User: The target is a Uma2 family endonuclease from Crossiella equi, possibly just one domain of it, and the binder is an 84-residue minibinder.

Target: MSAAALDDDREDEPRIGPHTVENWLALDPRADGAVVELSLGYFVMTPAPSREHQQASYRLAKTLEAALDAAERPDLDFAQAVNVCVSAGLRTALIPDLVVLNTEAGSVYINAADLQLVVEIWSPGNKLAERETKLTSYAAAGVPFLWTVDQPDDLRALPVLTAYRLVDGRYEVDQKLEEPGDHTISAAPVPVVVDLAKLIQRR

Starting binder: MDELDELLKKAIKGGFEDQYDELKKKVKKTGNKTLEKKLEELDEAMKKYRDDKNYDAQQDAKYLFALLIILLMQEERERRRRRR

The predicted pose of the binder on its target:
Amino acid sequence: MSAAALDDDREDEPRIGPHTVENWLALDPRADGAVVELSLGYFVMTPAPSREHQQASYRLAKTLEAALDAAERPDLDFAQAVNVCVSAGLRTALIPDLVVLNTEAGSVYINAADLQLVVEIWSPGNKLAERETKLTSYAAAGVPFLWTVDQPDDLRALPVLTAYRLVDGRYEVDQKLEEPGDHTISAAPVPVVVDLAKLIQRR
Amino acid sequence: MDELDELLKKAIKGGFEDQYDELKKKVKKTGNKTLEKKLEELDEAMKKYRDDKNYDAQQDAKYLFALLIILLMQEERERRRRRR
Repeated sequence: MSAAALDDDREDEPRIGPHTVENWLALDPRADGAVVELSLGYFVMTPAPSREHQQASYRLAKTLEAALDAAERPDLDFAQAVNVCVSAGLRTALIPDLVVLNTEAGSVYINAADLQLVVEIWSPGNKLAERETKLTSYAAAGVPFLWTVDQPDDLRALPVLTAYRLVDGRYEVDQKLEEPGDHTISAAPVPVVVDLAKLIQRR
Repeated sequence: MDELDELLKKAIKGGFEDQYDELKKKVKKTGNKTLEKKLEELDEAMKKYRDDKNYDAQQDAKYLFALLIILLMQEERERRRRRR
């Protein structure tokens, strides 16, 4: 039986595990665009992201790039949707929407120790169990800053950005952005100016 | 420590379904109401999966199991500080 035998979870009955980070990295991309992550050895899946999700991610990536350029931090870089080994020992691997990471970080996958910021863009389909578990996983891995962007059902309404700081192994809310206009986020490796209206900008 | 480390190792090797009863025992032993409430959520997700083969409930169960393991590890760290 080859490494491909791990696909059993996708067809009939869920396979509980154990799956390793190496097993997860070996998975073929799904034809339907659904994303597969690994949580404590179990494959978990989310639907392919919406256009609005991808547009918000791109706009926020431009915002992060501008902030890094302005801060003159050549030791930091950013990336979208990269493979993150959150914990090999806990068999947890995730694909955050955006990261700010150390430039010496890996290419094929990133160790959580090299992350400075993780950004998760939530849609209404991301249920509470997923959200709590991911935040708890990143906190246990020691990621210093985490942002969540909550996209509303009404595509014309502003998203809510919550910026967290890691304090004693737990994320504490540092800022919550709910209004349009430029706001500076300090719960980040560099100051970042965010305008929520730009994340949902339509032409 | 010994008991929680063994649960984690078994869950990683054998899967959460095999470890569900032991997880429930460890959560109840803590007396921690937050953990007990999350266990109730896991119980509900497991029931919905078994009754209806509900995919969302299956995903919730996987996440809730993982969450409870991490929280138990944190509770064990706090317990060690108090006991010696």

Where does it sit?

Reply: The site spans target strand residues Y42 to M45, a helix carrying E132, T133 and T136, and loops bearing L40, L90 and R91. The binder's fourth helix supplies most contacts. All structures and binding effects here are computed predictions, not measurements.

User: What does Y55F/A66Y do to the binder?

Reply: Predicted affinity falls sharply. In the starting design, these fourth-helix positions rest against target M45 and L40, respectively. The variant cannot be placed reliably, so contacts cannot show which substitution is responsible.

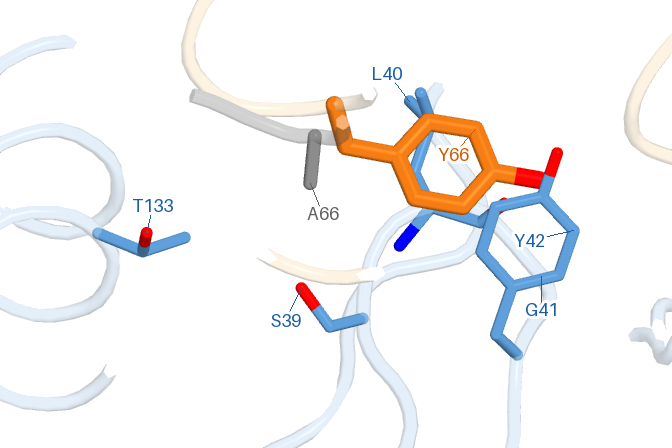
A66Y overlaid on the earlier pose near target L40 and Y42, with the old side chain gray, the new orange and target residues blue. Only one of the repeated predictions is pictured each time, with dashes for its possible hydrogen bonds; a bond that most other predictions lack is treated as absent in the text.

User: And E17D/Y63S?

Reply: The predicted effect is strongly negative, leaving no dependable pose. Binder E17 has no stable contact, whereas Y63 bridges target V44 and the helix around T133. Tiny serine plausibly leaves that space unfilled, though it is not tested alone.

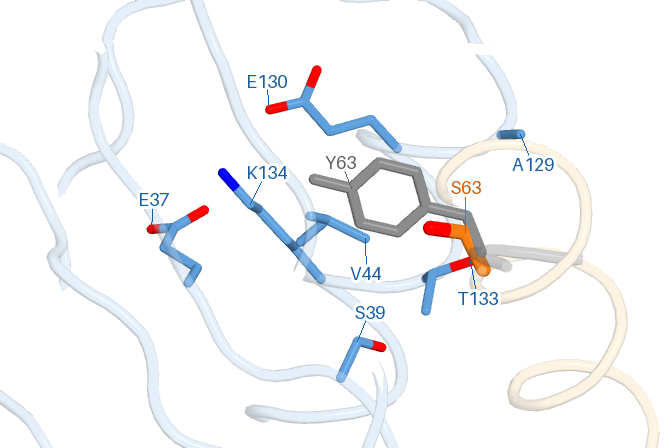
Y63S overlaid on the earlier pose near target V44, E130 and T133.

User: What about Y55F/K62V?

Reply: Predicted binding is greatly improved, making this the best design so far. Binder V62 gives up lysine's hydrogen bond to the target F43 backbone, keeps Y42 and V44, and adds S39. The pose shifts, and binder F55 loses target M45. A compact, uncharged side chain may suit this largely hydrophobic strand, but neither substitution is isolated.

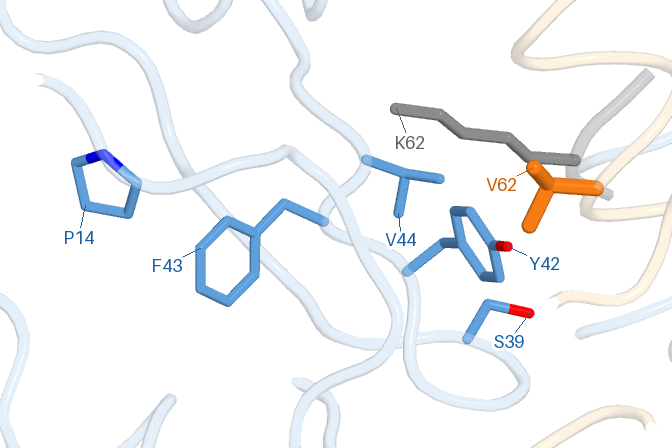
K62V beside target S39, Y42 and V44.

User: Next, K13A/E78G?

Reply: Predicted binding is essentially unchanged. Binder position 13 only grazes target P18 either way. Glycine removes binder E78's salt bridge to target R170, suggesting that pairing is dispensable.

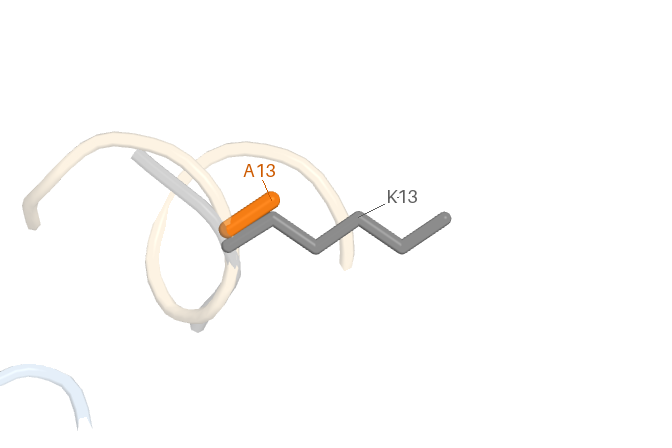
K13A, with no target residue close enough to draw.

User: How does N54T/Y63I/M73Q/Q74R fare?

Reply: It outperforms in silico and becomes the best design so far. Binder I63 covers less than tyrosine but retains target E130 and T133, including a backbone hydrogen bond to the latter. Binder R74 leans against target R170 despite their like charges, Q73 withdraws from target L90, and T54 makes no lasting contact. Binder I69 gains target L40 and L90, which may help, though the credit cannot be divided.

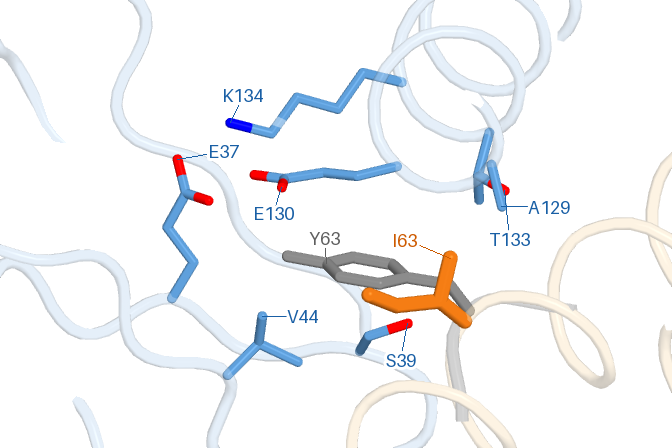
Y63I among target V44, E130 and T133.

User: And E17V/K53P?

Reply: The predicted effect is neutral. Neither binder position, in the second helix and a loop respectively, engages the target consistently before or after.

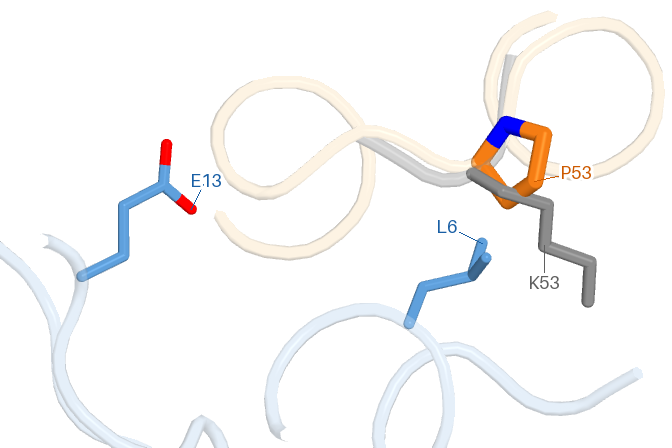
K53P with target L6 and E13.

User: What happens with Y49F/Q58R?

Reply: Predicted affinity holds about level. Binder position 49 stays off the interface, while R58 lies against target I16 and Y42 as glutamine does, so its charge apparently adds little.

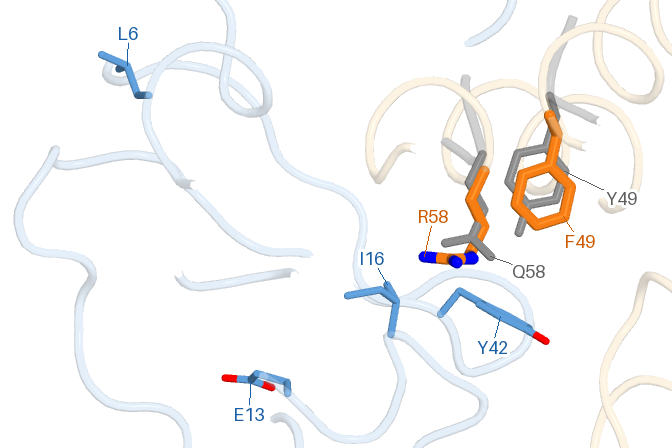
Q58R and Y49F with target I16 and Y42.

User: What about I12D/D60Y?

Reply: Predicted binding is severely reduced, and no trustworthy pose emerges. Binder I12, in the first helix, normally nestles against target L40 and R91, while D60 pairs with target K127. Putting a charge beside leucine and removing that salt bridge could each be costly.

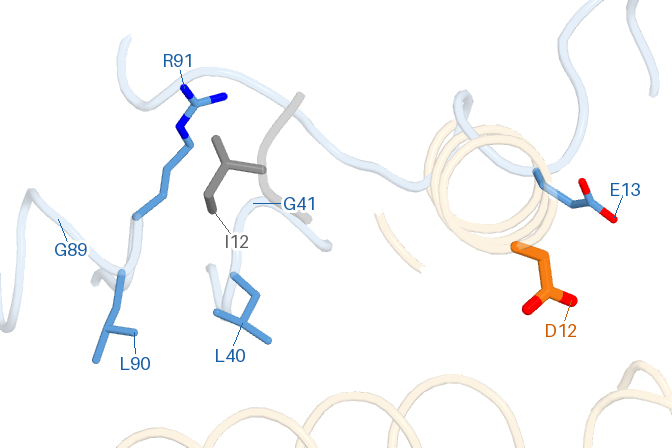
I12D overlaid on the earlier pose near target L40, L90 and R91.

User: And L8W/I12S/F16M/L67N?

Reply: It underperforms badly in silico. Binder W8 adds target L40, but S12 trades target R91 for L90, and M16 loses the backbone hydrogen bond to target Y42. Binder N67 replaces leucine's packing along target E132, T133 and T136 with a hydrogen bond to E132. Binder I69 and I70 also leave target L90, so lost hydrophobic packing is a plausible cause.

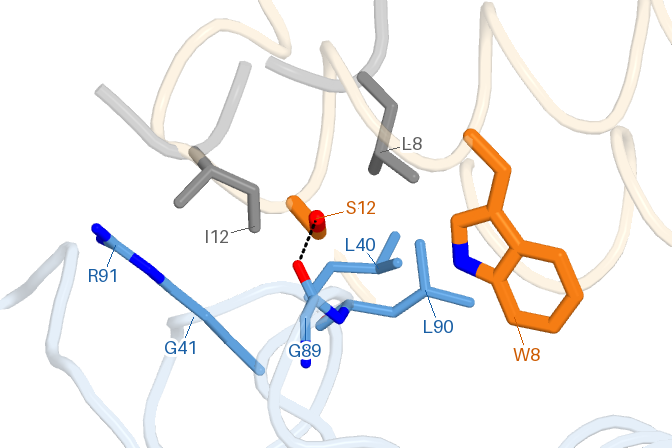
I12S and L8W near target L40, L90 and R91.

User: How about L67I/E78D?

Reply: Predicted affinity drops steeply, with no reliable placement. Since binder E78 has already tolerated glycine, suspicion falls on L67I. Isoleucine branches closer to the backbone and may fit the target helix poorly, although that remains an inference.

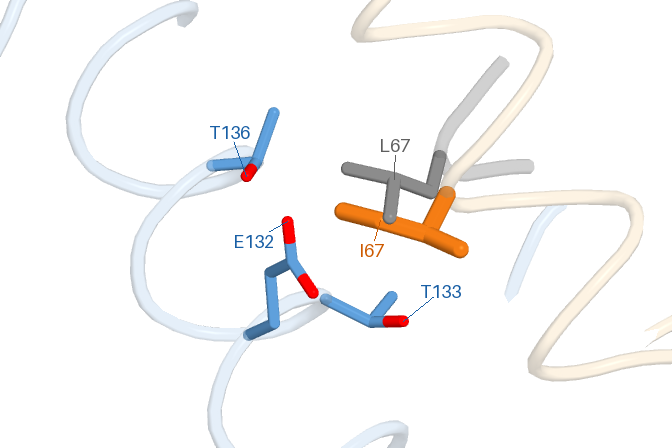
L67I beside target E132, T133 and T136.

User: And I12F/R74Y?

Reply: Predicted binding is about the same. Binder F12 keeps target L40 and R91 and adds P18 and L90. Binder Y74 removes the like-charge pairing and hydrogen-bonds to the backbones of target A140 and G169. Possibly offsetting this, binder I69 loses target L40 and E78 loses its salt bridge.

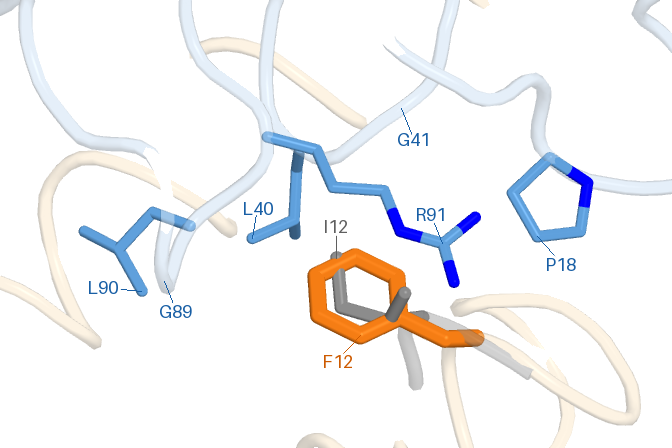
I12F among target P18, L40, L90 and R91.

User: What does D56E/D60Y/A66L/Q73M do?

Reply: The predicted effect is heavily negative. Binder Y60 still touches target K127 but cannot form a salt bridge, L66 reaches beyond target L40 to Y42, and E56 and M73 lack persistent contacts. The pose moves, breaking binder I63's hydrogen bond to target T133. Both variants carrying D60Y do poorly, hinting that the acid matters.

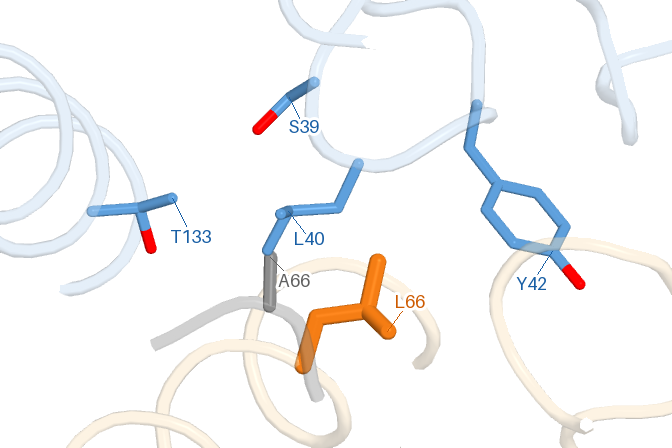
A66L near target L40 and Y42.

User: And Y49H/F55A/Q59V/V62Q?

Reply: Predicted affinity falls a long way. In the best design so far, binder F55 covers target I16, F43 and M45, all of which alanine abandons. Binder V59 loses glutamine's hydrogen bond to the target M45 backbone, Q62 loses target L40, and H49 remains uninvolved. The pose shifts, probably reflecting a looser hold on the strand.

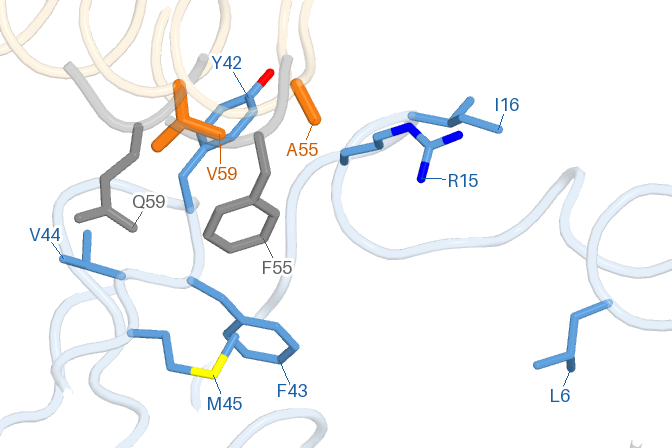
F55A and Q59V near target F43, V44 and M45.

User: What about G15F/Q59M/V62H/I70Y?

Reply: This underperforms by a wide margin in silico. Binder M59 also forfeits the bond to target M45, H62 hydrogen-bonds to target Y42 but leaves L40, and Y70 exchanges target S137 for A140. Binder F15 loses glycine's faint contacts. As the pose shifts, binder L8 and I12 lose their hold on target L90, L40 and R91. No single cause is separable.

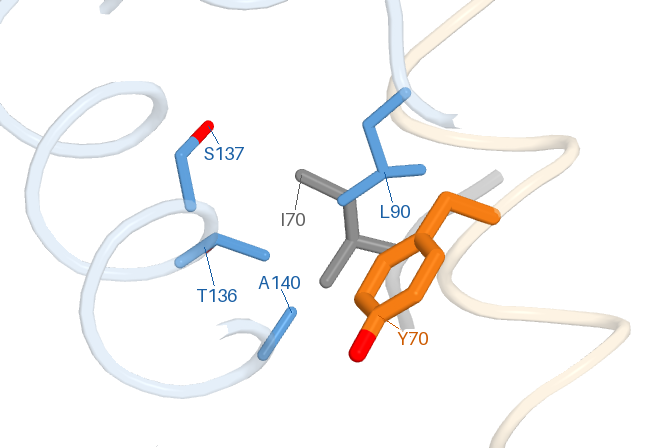
I70Y near target L90, T136 and A140.

User: And I12L/G14D?

Reply: Predicted affinity rises, giving a new best design so far. Binder L12 preserves the contacts with target L40 and R91 and adds a backbone hydrogen bond to R91, while D14 merely brushes target P18. Leucine may seat the first helix better, but aspartate could also contribute.

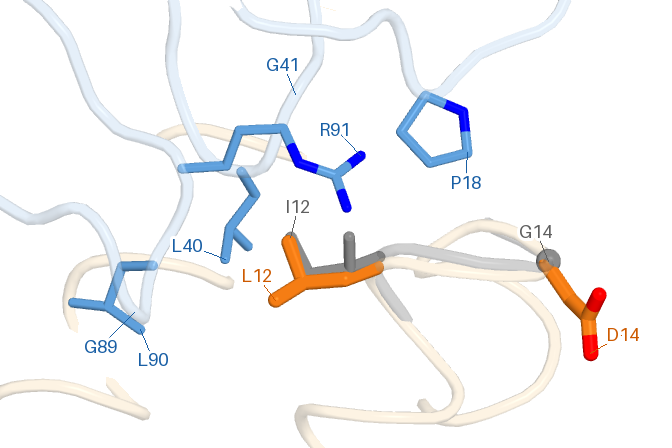
I12L and G14D near target P18, L40 and R91.

User: What does Q58R/A66Y do?

Reply: Predicted binding is effectively unchanged. Binder R58 adds target I16. Binder Y66 extends from target L40 to L90, T92 and T133 and hydrogen-bonds to S137, while binder I63 loses its bond to T133 and I70 loses L90. Tyrosine therefore fits here, seemingly at its neighbours' expense, so its size alone cannot explain the earlier Y55F/A66Y result.

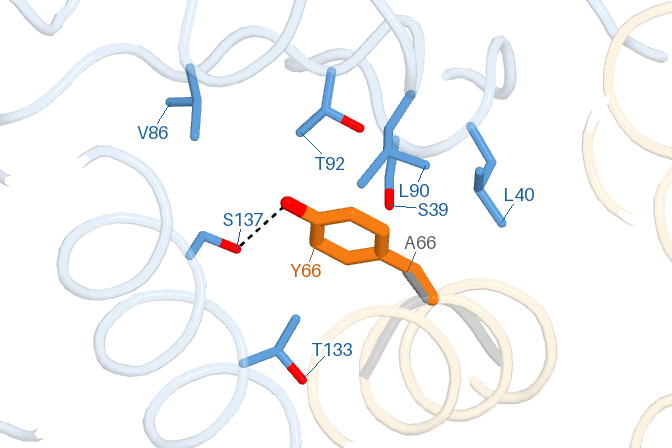
A66Y among target L40, L90, T133 and S137.

User: Which design is best overall?

Reply: The one combining Y55F/K62V, N54T/Y63I/M73Q/Q74R and I12L/G14D. It far outperforms the start in silico, with a confidently predicted interface.

Final binder: MDELDELLKKALKDGFEDQYDELKKKVKKTGNKTLEKKLEELDEAMKKYRDDKTFDAQQDAVILFALLIILLQREERERRRRRR

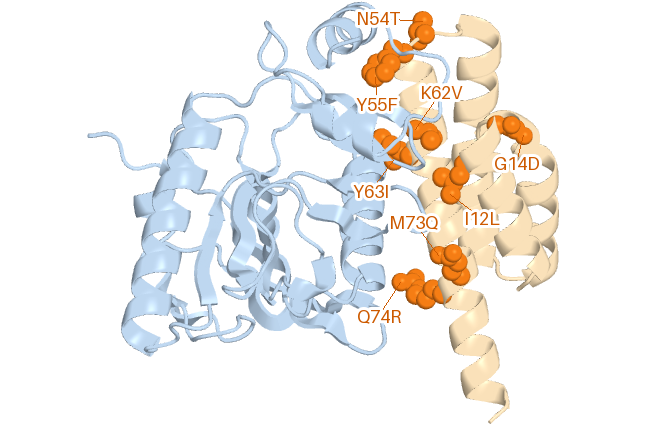
The final complex, with the target pale blue, the binder pale orange and side chains differing from the start as orange spheres.

User: What does this target want from a binder?

Reply: The predictions favor hydrophobic coverage of target L40, Y42 and L90, supplied by binder L8, L12, F16, V62, I69 and I70. Position 12 also accepts isoleucine or phenylalanine. Along the target strand, they favor an aromatic at binder 55 and glutamine at 59 for its hydrogen bond to the M45 backbone. Against the target helix, they favor binder I63 and L67, with D60 nearby to pair with target K127.

Binder positions 58, 74 and 78 appear more permissive. The substitutions to avoid, with the caveat that each came alongside others, are small polar residues at binder 12, 63 or 67, isoleucine at 67, and replacements for D60 or Q59. Extra contacts bring no predicted gain in the trials where existing ones are displaced.